Residue by Residue: A Minibinder Against a UspA Family Stress Protein

The target is a nucleotide-binding universal stress UspA family protein from Actinokineospora, and the sequence used here may be one domain of it. The binder is a minibinder of 63 residues.

Target sequence: MRTEHILVGFDGSTPASTALQWALSEAERRGVAVRVIWVWGGGPPWDERVRVGAVLSSVVARHPDVSVRYDDRTGAAGPALVRASEEADLLVVGKHGTGAIAALMGSTTAYCLRHARCPVVVVPGVVAAVGSPASTAGAPHRST

Starting binder sequence: DHRLRNALSLLRFQIRGFREGGEPEKGEEVLSAFREAYARSGEPFEEFEEALEEFERLIEEAR

Computed backbone of the complex, before any changes:
């Protein structure tokens, strides 16, 4: 019937990628599957789907012992993730959606914390350099 | 070991999404990239060979 799995919301952003990496490591430790849902409004943006697919492929390839399934939804991300959480053992989301200026929790994450039907893990938006290179105030590269 | 199965699962997801969006050319691009990577691996993957006809049909039917 239902396969034990960790549910991850994904939108291609750096915070979402960090959350996905955490979820894959945790699924490996637990011996469970991962279900990735990306939610976008108005239908799939073609260039974005190709780019996001490449990011997903690269990250998932590092965890060959974890079975991964993909699904997409249109509409608001929070409600879609909450609905999917009814069949999940854990929901993993990033703390922020976009913007390095946001000390605030992203609206999708806040919605999930209020409404999810399973435990929720919020993963801080750190990236490969233990944080966004631009957000740590000291990035040598000038923003344009 | 789920590496190839995970990659195939993502490929199927992408092809279906591009078909539903009326952009089979993008499905063709993703399939071609996968075939190149698969050819470089040198290992047979029966599940991909079986799925290939399905993918090609899905792309063609959307044209």
């Amino acid at each position: 019937m239902r396969t034990e799995h960790i549910l991850v919301g994904f939108d291609g952003s750096t915070p979402a990628s960090t959350a996905l990496q955490w979820a894959l490591s945790e699924a490996e430790r637990r011996g469970v599957a991962v279900r990735v849902i990306w939610v976008w409004g108005g239908g799939p943006p073609w260039d974005e789907r190709v780019r996001v697919g490449a990011v997903l492929s690269s990250v998932v390839a590092r965890h060959p012992d974890v079975s991964v399934r993909y699904d997409d939804r249109t509409g608001a991300a929070g409600p879609a993730l909450v609905r999917a959480s009814e069949e999940a053992d854990l929901l993993v989301v990033g703390k922020h959606g976009t913007g390095a200026i946001a000390a605030l929790m992203g609206s999708t994450t806040a919605y999930c914390l209020r409404h999810a039907r399973c435990p929720v893990v919020v993963v801080p938006g750190v990236v490969a350099a233990v944080g966004s290179p631009a957000s740590t105030a000291g990035a040598p590269h000038r923003s344009t | 070991d789920h590496r190839l199965r995970n990659a195939l699962s993502l490929l199927r997801f992408q092809i279906r999404g591009f078909r539903e969006g009326g952009e089979p050319e993008k499905g063709e691009e993703v399939l071609s990239a996968f075939r190149e990577a698969y050819a470089r691996s040198g290992e047979p993957f029966e599940e991909f060979e079986e799925a290939l006809e399905e993918f090609e049909r899905l792309i063609e039917e959307a044209r």

Every structure and every change in binding described here is a computer model's prediction; none was observed in an experiment.

In the starting model, the binder's first helix did most of the work. Near its beginning, the side chain of binder Asn6 hydrogen-bonded to the backbone of target Val66 and Val68, and binder His2, just before the helix, paired backbone to backbone with target Pro64. Further along, binder Ser9 and Leu10 met target Tyr70, with Leu10 also reaching Leu56 and Ser57. Binder Phe13 lay among target Trp38, Arg49, Tyr70, Asp71 and Asp72, while binder Gln14 hydrogen-bonded to Arg49. At the far end, binder Phe18, Glu23 and Lys26 gathered around target Trp46. Each mutant below carried one mutation and was compared with the reference, meaning the best design up to that point. The starting design was the first reference.

The first mutant carried G17D, and it was predicted to bind worse than the reference. Gly17, on the binder's first helix, had only grazed target Trp46 and Arg49. With Asp17 the model could not place the binder with confidence, so no new contacts can be read. An acidic side chain might have been expected to suit Arg49, and the contacts do not explain why it did not. The reference stayed as it was.

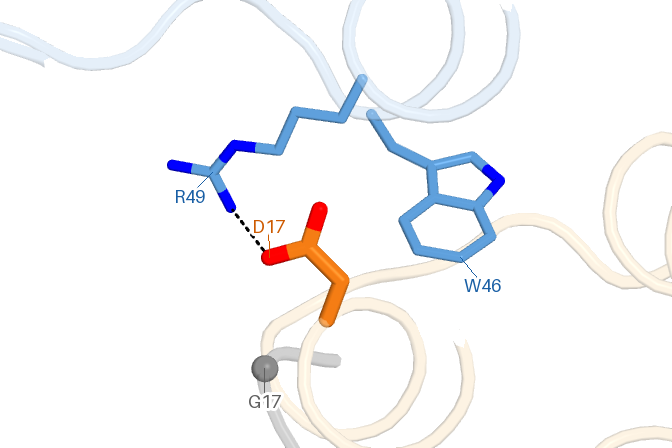
G17D, with the old side chain in gray, the new one in orange, and target residues Trp46 and Arg49 in blue. Only one of the repeated predictions is pictured each time, with dashes for its possible hydrogen bonds; the description keeps to bonds found in a majority of the models.

The next mutant carried F13R, and by the model it was less likely to bind. Phe13 sat mid-helix against target Trp38, Arg49, Tyr70, Asp71 and Asp72. No reliable placement emerged with Arg13. A likely reason is that a flexible, charged chain gave up the broad aromatic surface that Phe had offered to Trp38 and Tyr70, and the nearby acids did not make up for it. Phe13 was kept.

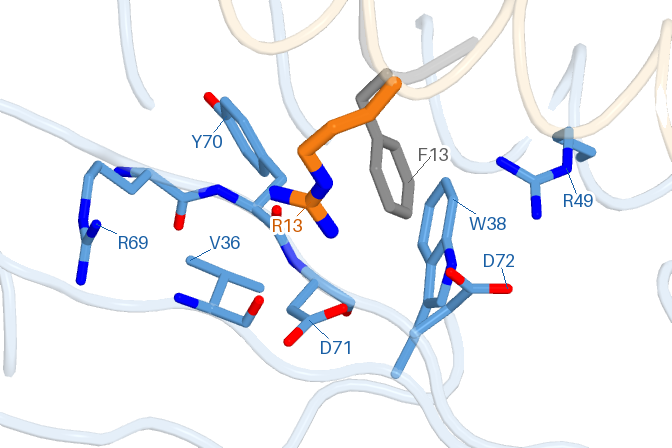
F13R, laid onto the earlier design's pose, with target residues Trp38, Arg49, Tyr70, Asp71 and Asp72 among those drawn.

Then came S9N, and the modelled interaction got stronger. Ser9 had rested against target Tyr70 without a hydrogen bond. Asn9 kept that contact, and its side chain added a hydrogen bond to the backbone of target Val68. The longer, polar amide probably reached a partner that the short Ser did not. S9N was carried forward, and the design containing it became the reference.

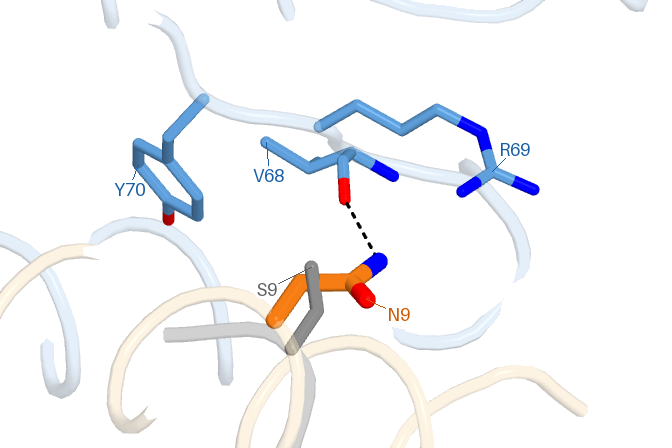
S9N, shown beside target residues Val68, Arg69 and Tyr70.

Another mutant carried F13K, and it was predicted to bind far worse. In the new reference, Phe13 touched target Trp38, Tyr70, Asp71 and Asp72. With Lys13 the model again settled on no dependable arrangement. Lys, like Arg, is charged and lacks an aromatic ring, so the same loss of aromatic surface is a reasonable inference. The mutation was dropped.

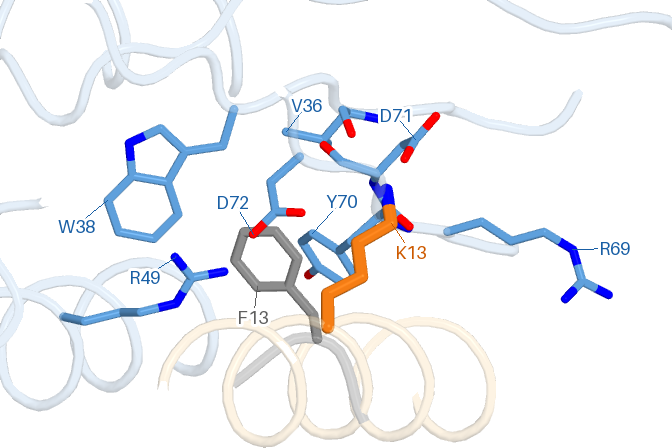
F13K, laid onto the earlier design's pose, with target residues Trp38, Tyr70, Asp71 and Asp72 among those drawn.

The mutation N9M followed, and the modelled interaction became much weaker. Asn9 had hydrogen-bonded to the backbone of target Val68 while lying against Tyr70. Met9 left the model without a trustworthy pose. Met is of a size to cover Tyr70, but its side chain cannot replace the amide's hydrogen bond, which may be what cost it. Asn9 remained in the reference.

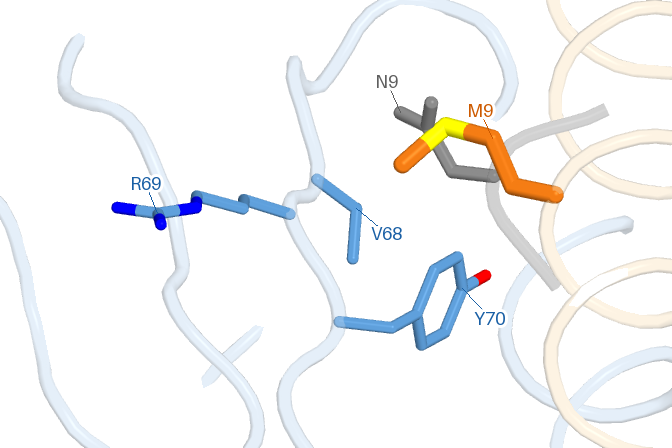
N9M, shown beside target residues Val68, Arg69 and Tyr70.

At the start of the helix, R3M was introduced, and the mutant was predicted to bind worse. Arg3 had made only slight contact with target Pro64, whereas Met3 sat firmly against it. On contacts alone this looks like a gain, so they do not explain the result. Arg3 was retained.

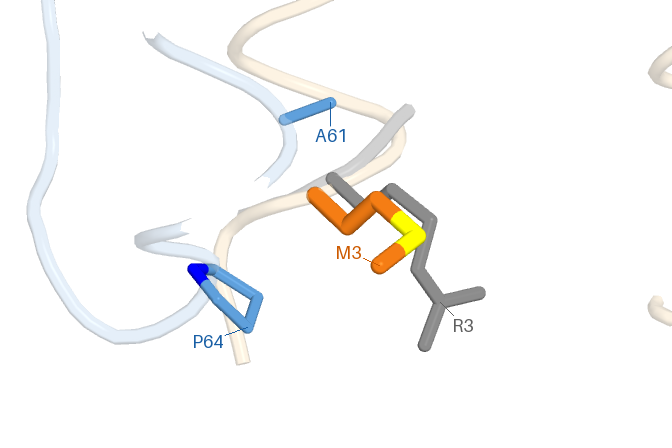
R3M, shown beside target residues Ala61 and Pro64.

Position 9 was changed again, this time by N9K, and by the model the mutant was less likely to bind. The reference's Asn9 held the backbone of target Val68 and touched Tyr70; with Lys9 no confident complex was predicted. Lys can form hydrogen bonds, but it is longer than Asn and charged, so it may not fit where the compact, neutral amide did. The reference was unchanged.

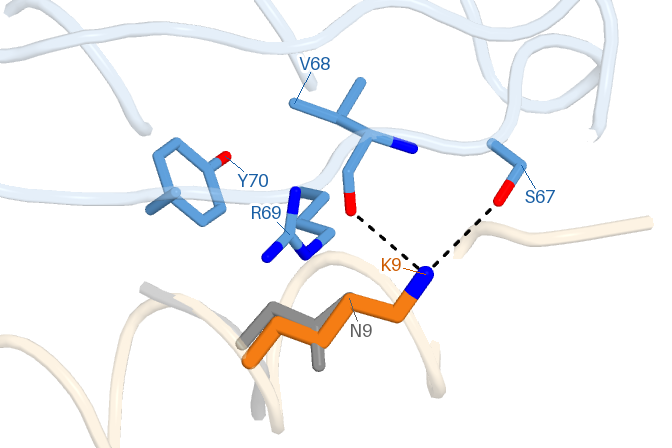
N9K, with target residues Ser67, Val68, Arg69 and Tyr70.

The mutant with F13Q was predicted to bind far worse than the reference. Phe13 had been in contact with target Trp38, Tyr70, Asp71 and Asp72, and Gln13 gave no pose worth reading. Gln is uncharged, so charge alone cannot account for the failures at this position. What Arg, Lys and Gln share is the lack of an aromatic, hydrophobic side chain, which is the simplest inference. Phe13 stayed.

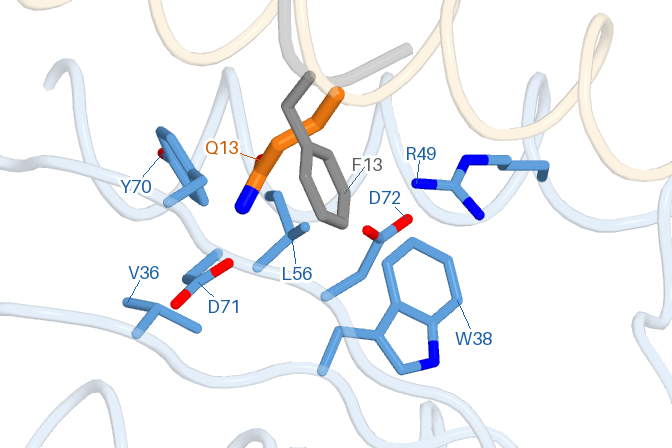
F13Q, laid onto the earlier design's pose, with target residues Trp38, Tyr70, Asp71 and Asp72 among those drawn.

With N6L, the modelled interaction was much weaker. Asn6, near the start of the first helix, touched target Val60 and Val68, and its side chain hydrogen-bonded to the backbone of Val66 and Val68. Leu6 yielded no confident placement. Leu could suit the two valines, but it cannot form those hydrogen bonds, and that loss probably mattered more. The mutation was not kept.

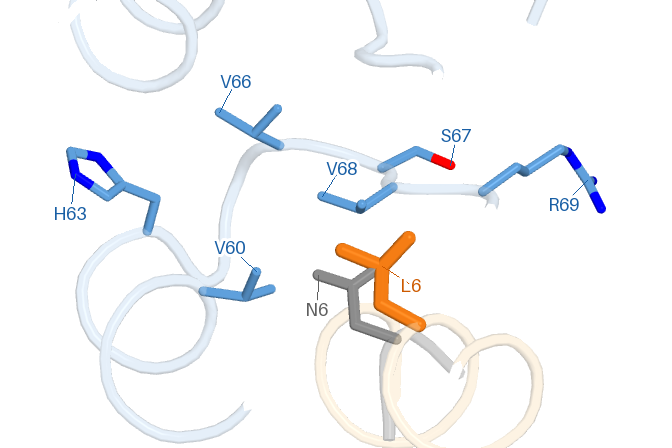
N6L, laid onto the earlier design's pose, with target residues Val60, Val66 and Val68 among those drawn.

G17I put a bulky hydrophobic side chain where Gly17 had been, and the mutant was predicted to bind about as well as the reference. Ile17 lay against target Trp38, Trp46 and Arg49. Elsewhere, binder Arg16 gained a hydrogen bond to the backbone of Tyr70 and binder Lys26 gained contact with Trp46, but binder Phe18 lost Val50 and binder Glu23 lost Trp46. These gains and losses may roughly have cancelled. With no clear advantage, Gly17 was kept.

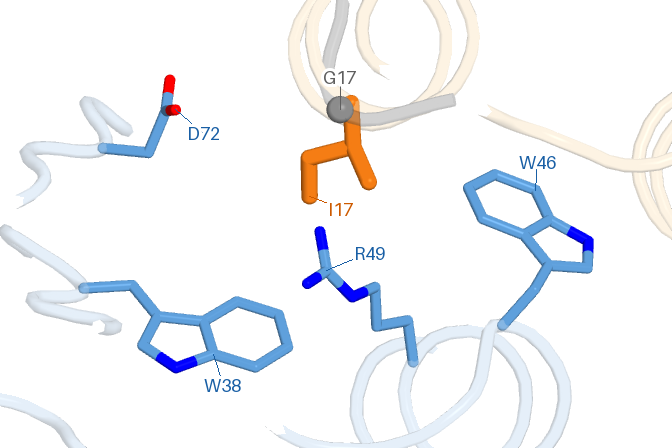
G17I, shown beside target residues Trp38, Trp46, Arg49 and Asp72.

The mutation N6Q was next, and the mutant was far less likely to bind, by the model. Gln has the same amide group as Asn on a chain one carbon longer. Even so, the reference's contacts with target Val60, Val66 and Val68 could not be recovered in any confident pose. The extra length may have put the amide out of place. Asn6 was retained.

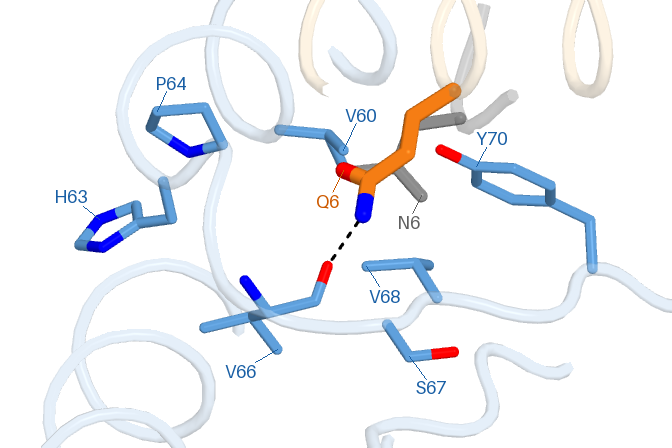
N6Q, with target residues Val60, Val66 and Val68 among those drawn.

In the loop after the first helix, E23K reversed a charge, and the mutant was predicted to bind far better. Both Glu23 and Lys23 touched target Trp46, so that contact does not account for the gain. Binder Gln14 also gained hydrogen bonds to Arg49, one of them to its backbone. A positive charge may simply suit this area better, since acidic Asp47 is next to Trp46 in the target's sequence, though no contact with it was listed in this model. E23K was carried forward into a new reference.

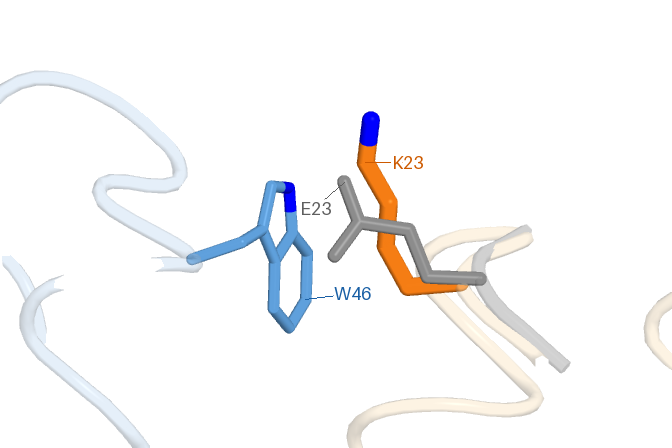
E23K, shown beside target residue Trp46.

F18I was then tried, and the predicted binding was essentially unchanged. Phe18 had touched target Trp46, Arg49 and Val50; Ile18 kept only Trp46. Binder Arg16 gained a salt bridge with Asp72 and a hydrogen bond to the backbone of Tyr70, while binder Gln14 lost a hydrogen bond to Arg49 and Lys23 lost Trp46. Ile is smaller but still hydrophobic, which may be why the change was tolerated. Phe18 stayed in the reference.

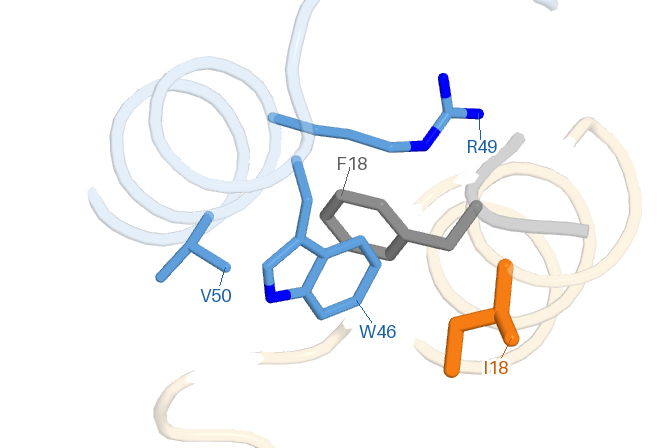
F18I, shown beside target residues Trp46, Arg49 and Val50.

The mutant carrying N6P was predicted to bind far worse. Pro6 touched target Val60 and Pro64, but the hydrogen bonds from Asn6 to the backbone of Val66 and Val68 were gone. Binder His2 also lost its backbone pairing with Pro64 and its contact with Asp65. Like Leu, Pro has no side-chain group to replace the amide, a probable reason for the drop. Asn6 was kept.

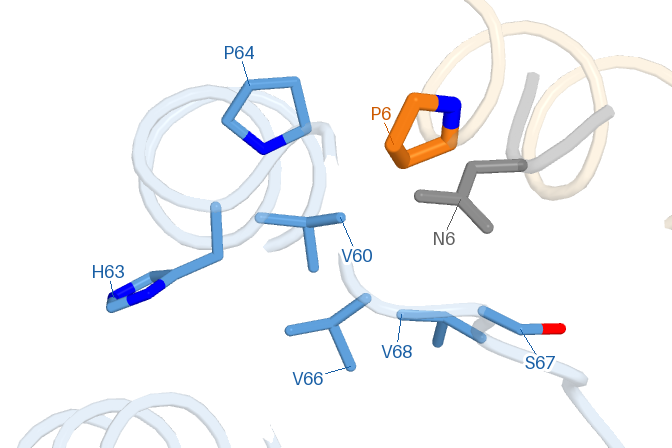
N6P, with target residues Val60, Pro64, Val66 and Val68 among those drawn.

Q14Y came next, and the modelled interaction got much stronger. Gln14 had contacted target Trp38 and Arg49, with hydrogen bonds to Arg49. Tyr14 turned to other partners: it lay against Trp46, Val50 and Gly53, and its side chain hydrogen-bonded to the backbone of Val50 and Ala54. Binder Arg16 gained a salt bridge with Asp72, though it also came near the like-charged Arg49, and Phe13 lost Asp71 and Asp72. Tyr probably helped by pairing an aromatic ring with a polar hydroxyl. The mutation was carried forward, making a new reference.

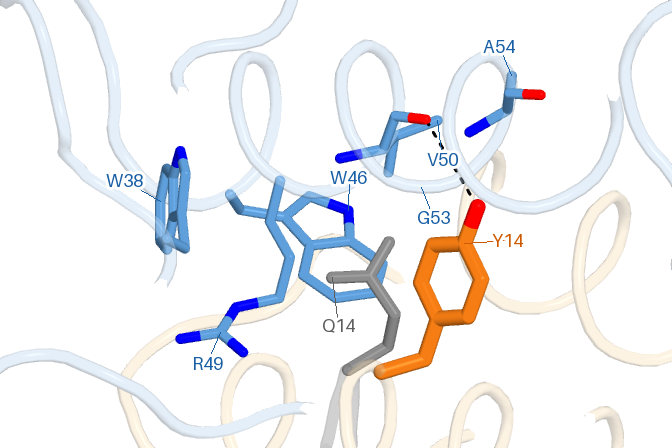
Q14Y, with target residues Trp46, Val50, Gly53 and Ala54 among those drawn.

F18T replaced Phe18 with a small, polar residue, and the mutant was predicted to bind far worse. Phe18 had rested on target Trp46, which Thr18 scarcely reached. Binder Pro24 and Phe55 moved into contact with Trp46, but Lys23 lost both Trp46 and its salt bridge with Asp47, and Tyr14 lost its hydrogen bond to Ala54. Thr probably offered too little hydrophobic surface. The mutation was rejected.

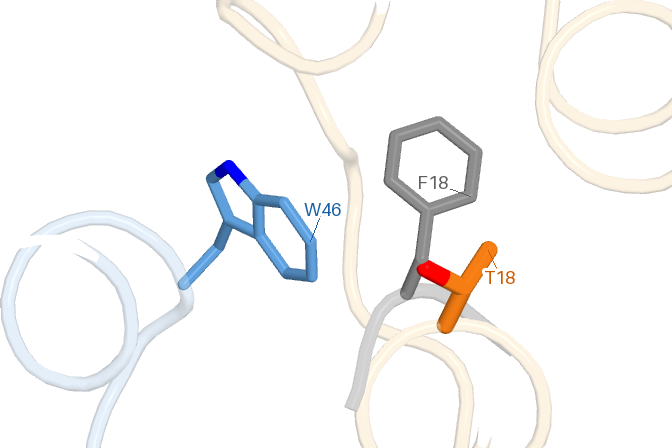
F18T, shown beside target residue Trp46.

The best design overall was therefore the starting binder with S9N, E23K and Q14Y. It was predicted to bind far better than the start, in a confidently modelled complex.

Final binder sequence: DHRLRNALNLLRFYIRGFREGGKPEKGEEVLSAFREAYARSGEPFEEFEEALEEFERLIEEAR

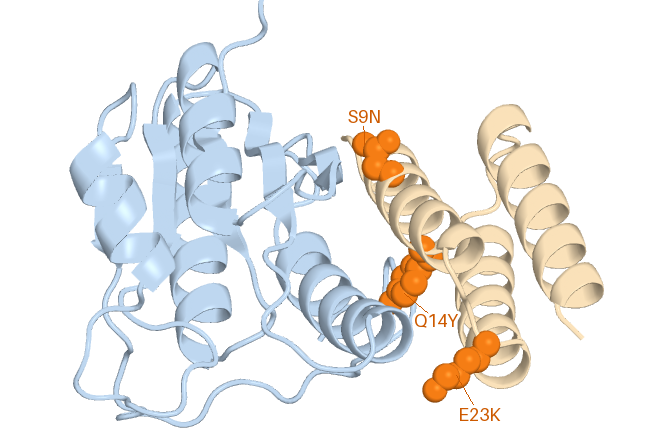
The whole final complex, with the target in pale blue, the binder in pale orange, and the side chains that differ from the start as orange spheres.

What does this target want from a binder? The predictions favor a helix that presents amides at one end and hydrophobic, largely aromatic side chains further along. Position 6 calls for Asn, whose side chain reaches the backbone of target Val66 and Val68; Leu, Gln and Pro were all predicted to be much worse. Position 9 also favors Asn, which holds the backbone of Val68 beside Tyr70, over Ser, Met or Lys. Position 13 needs the aromatic Phe near Trp38 and Tyr70, and polar or charged replacements are best avoided.

Position 14 favors Tyr, which combines contact with Trp46 and Val50 with hydrogen bonds to the target's backbone. Position 18 should stay hydrophobic against Trp46: Ile was about equal to Phe, although in an earlier reference, while Thr was far worse. At position 23, Lys is favored over Glu, and in the final model it forms a salt bridge with Asp47. Position 17 accepted Gly or Ile but not Asp, and position 3 favored Arg over Met for reasons the contacts leave open. The broader lesson is that filling space was not enough: where a side chain hydrogen-bonds to the target's backbone, the predictions favor keeping both its chemistry and its length.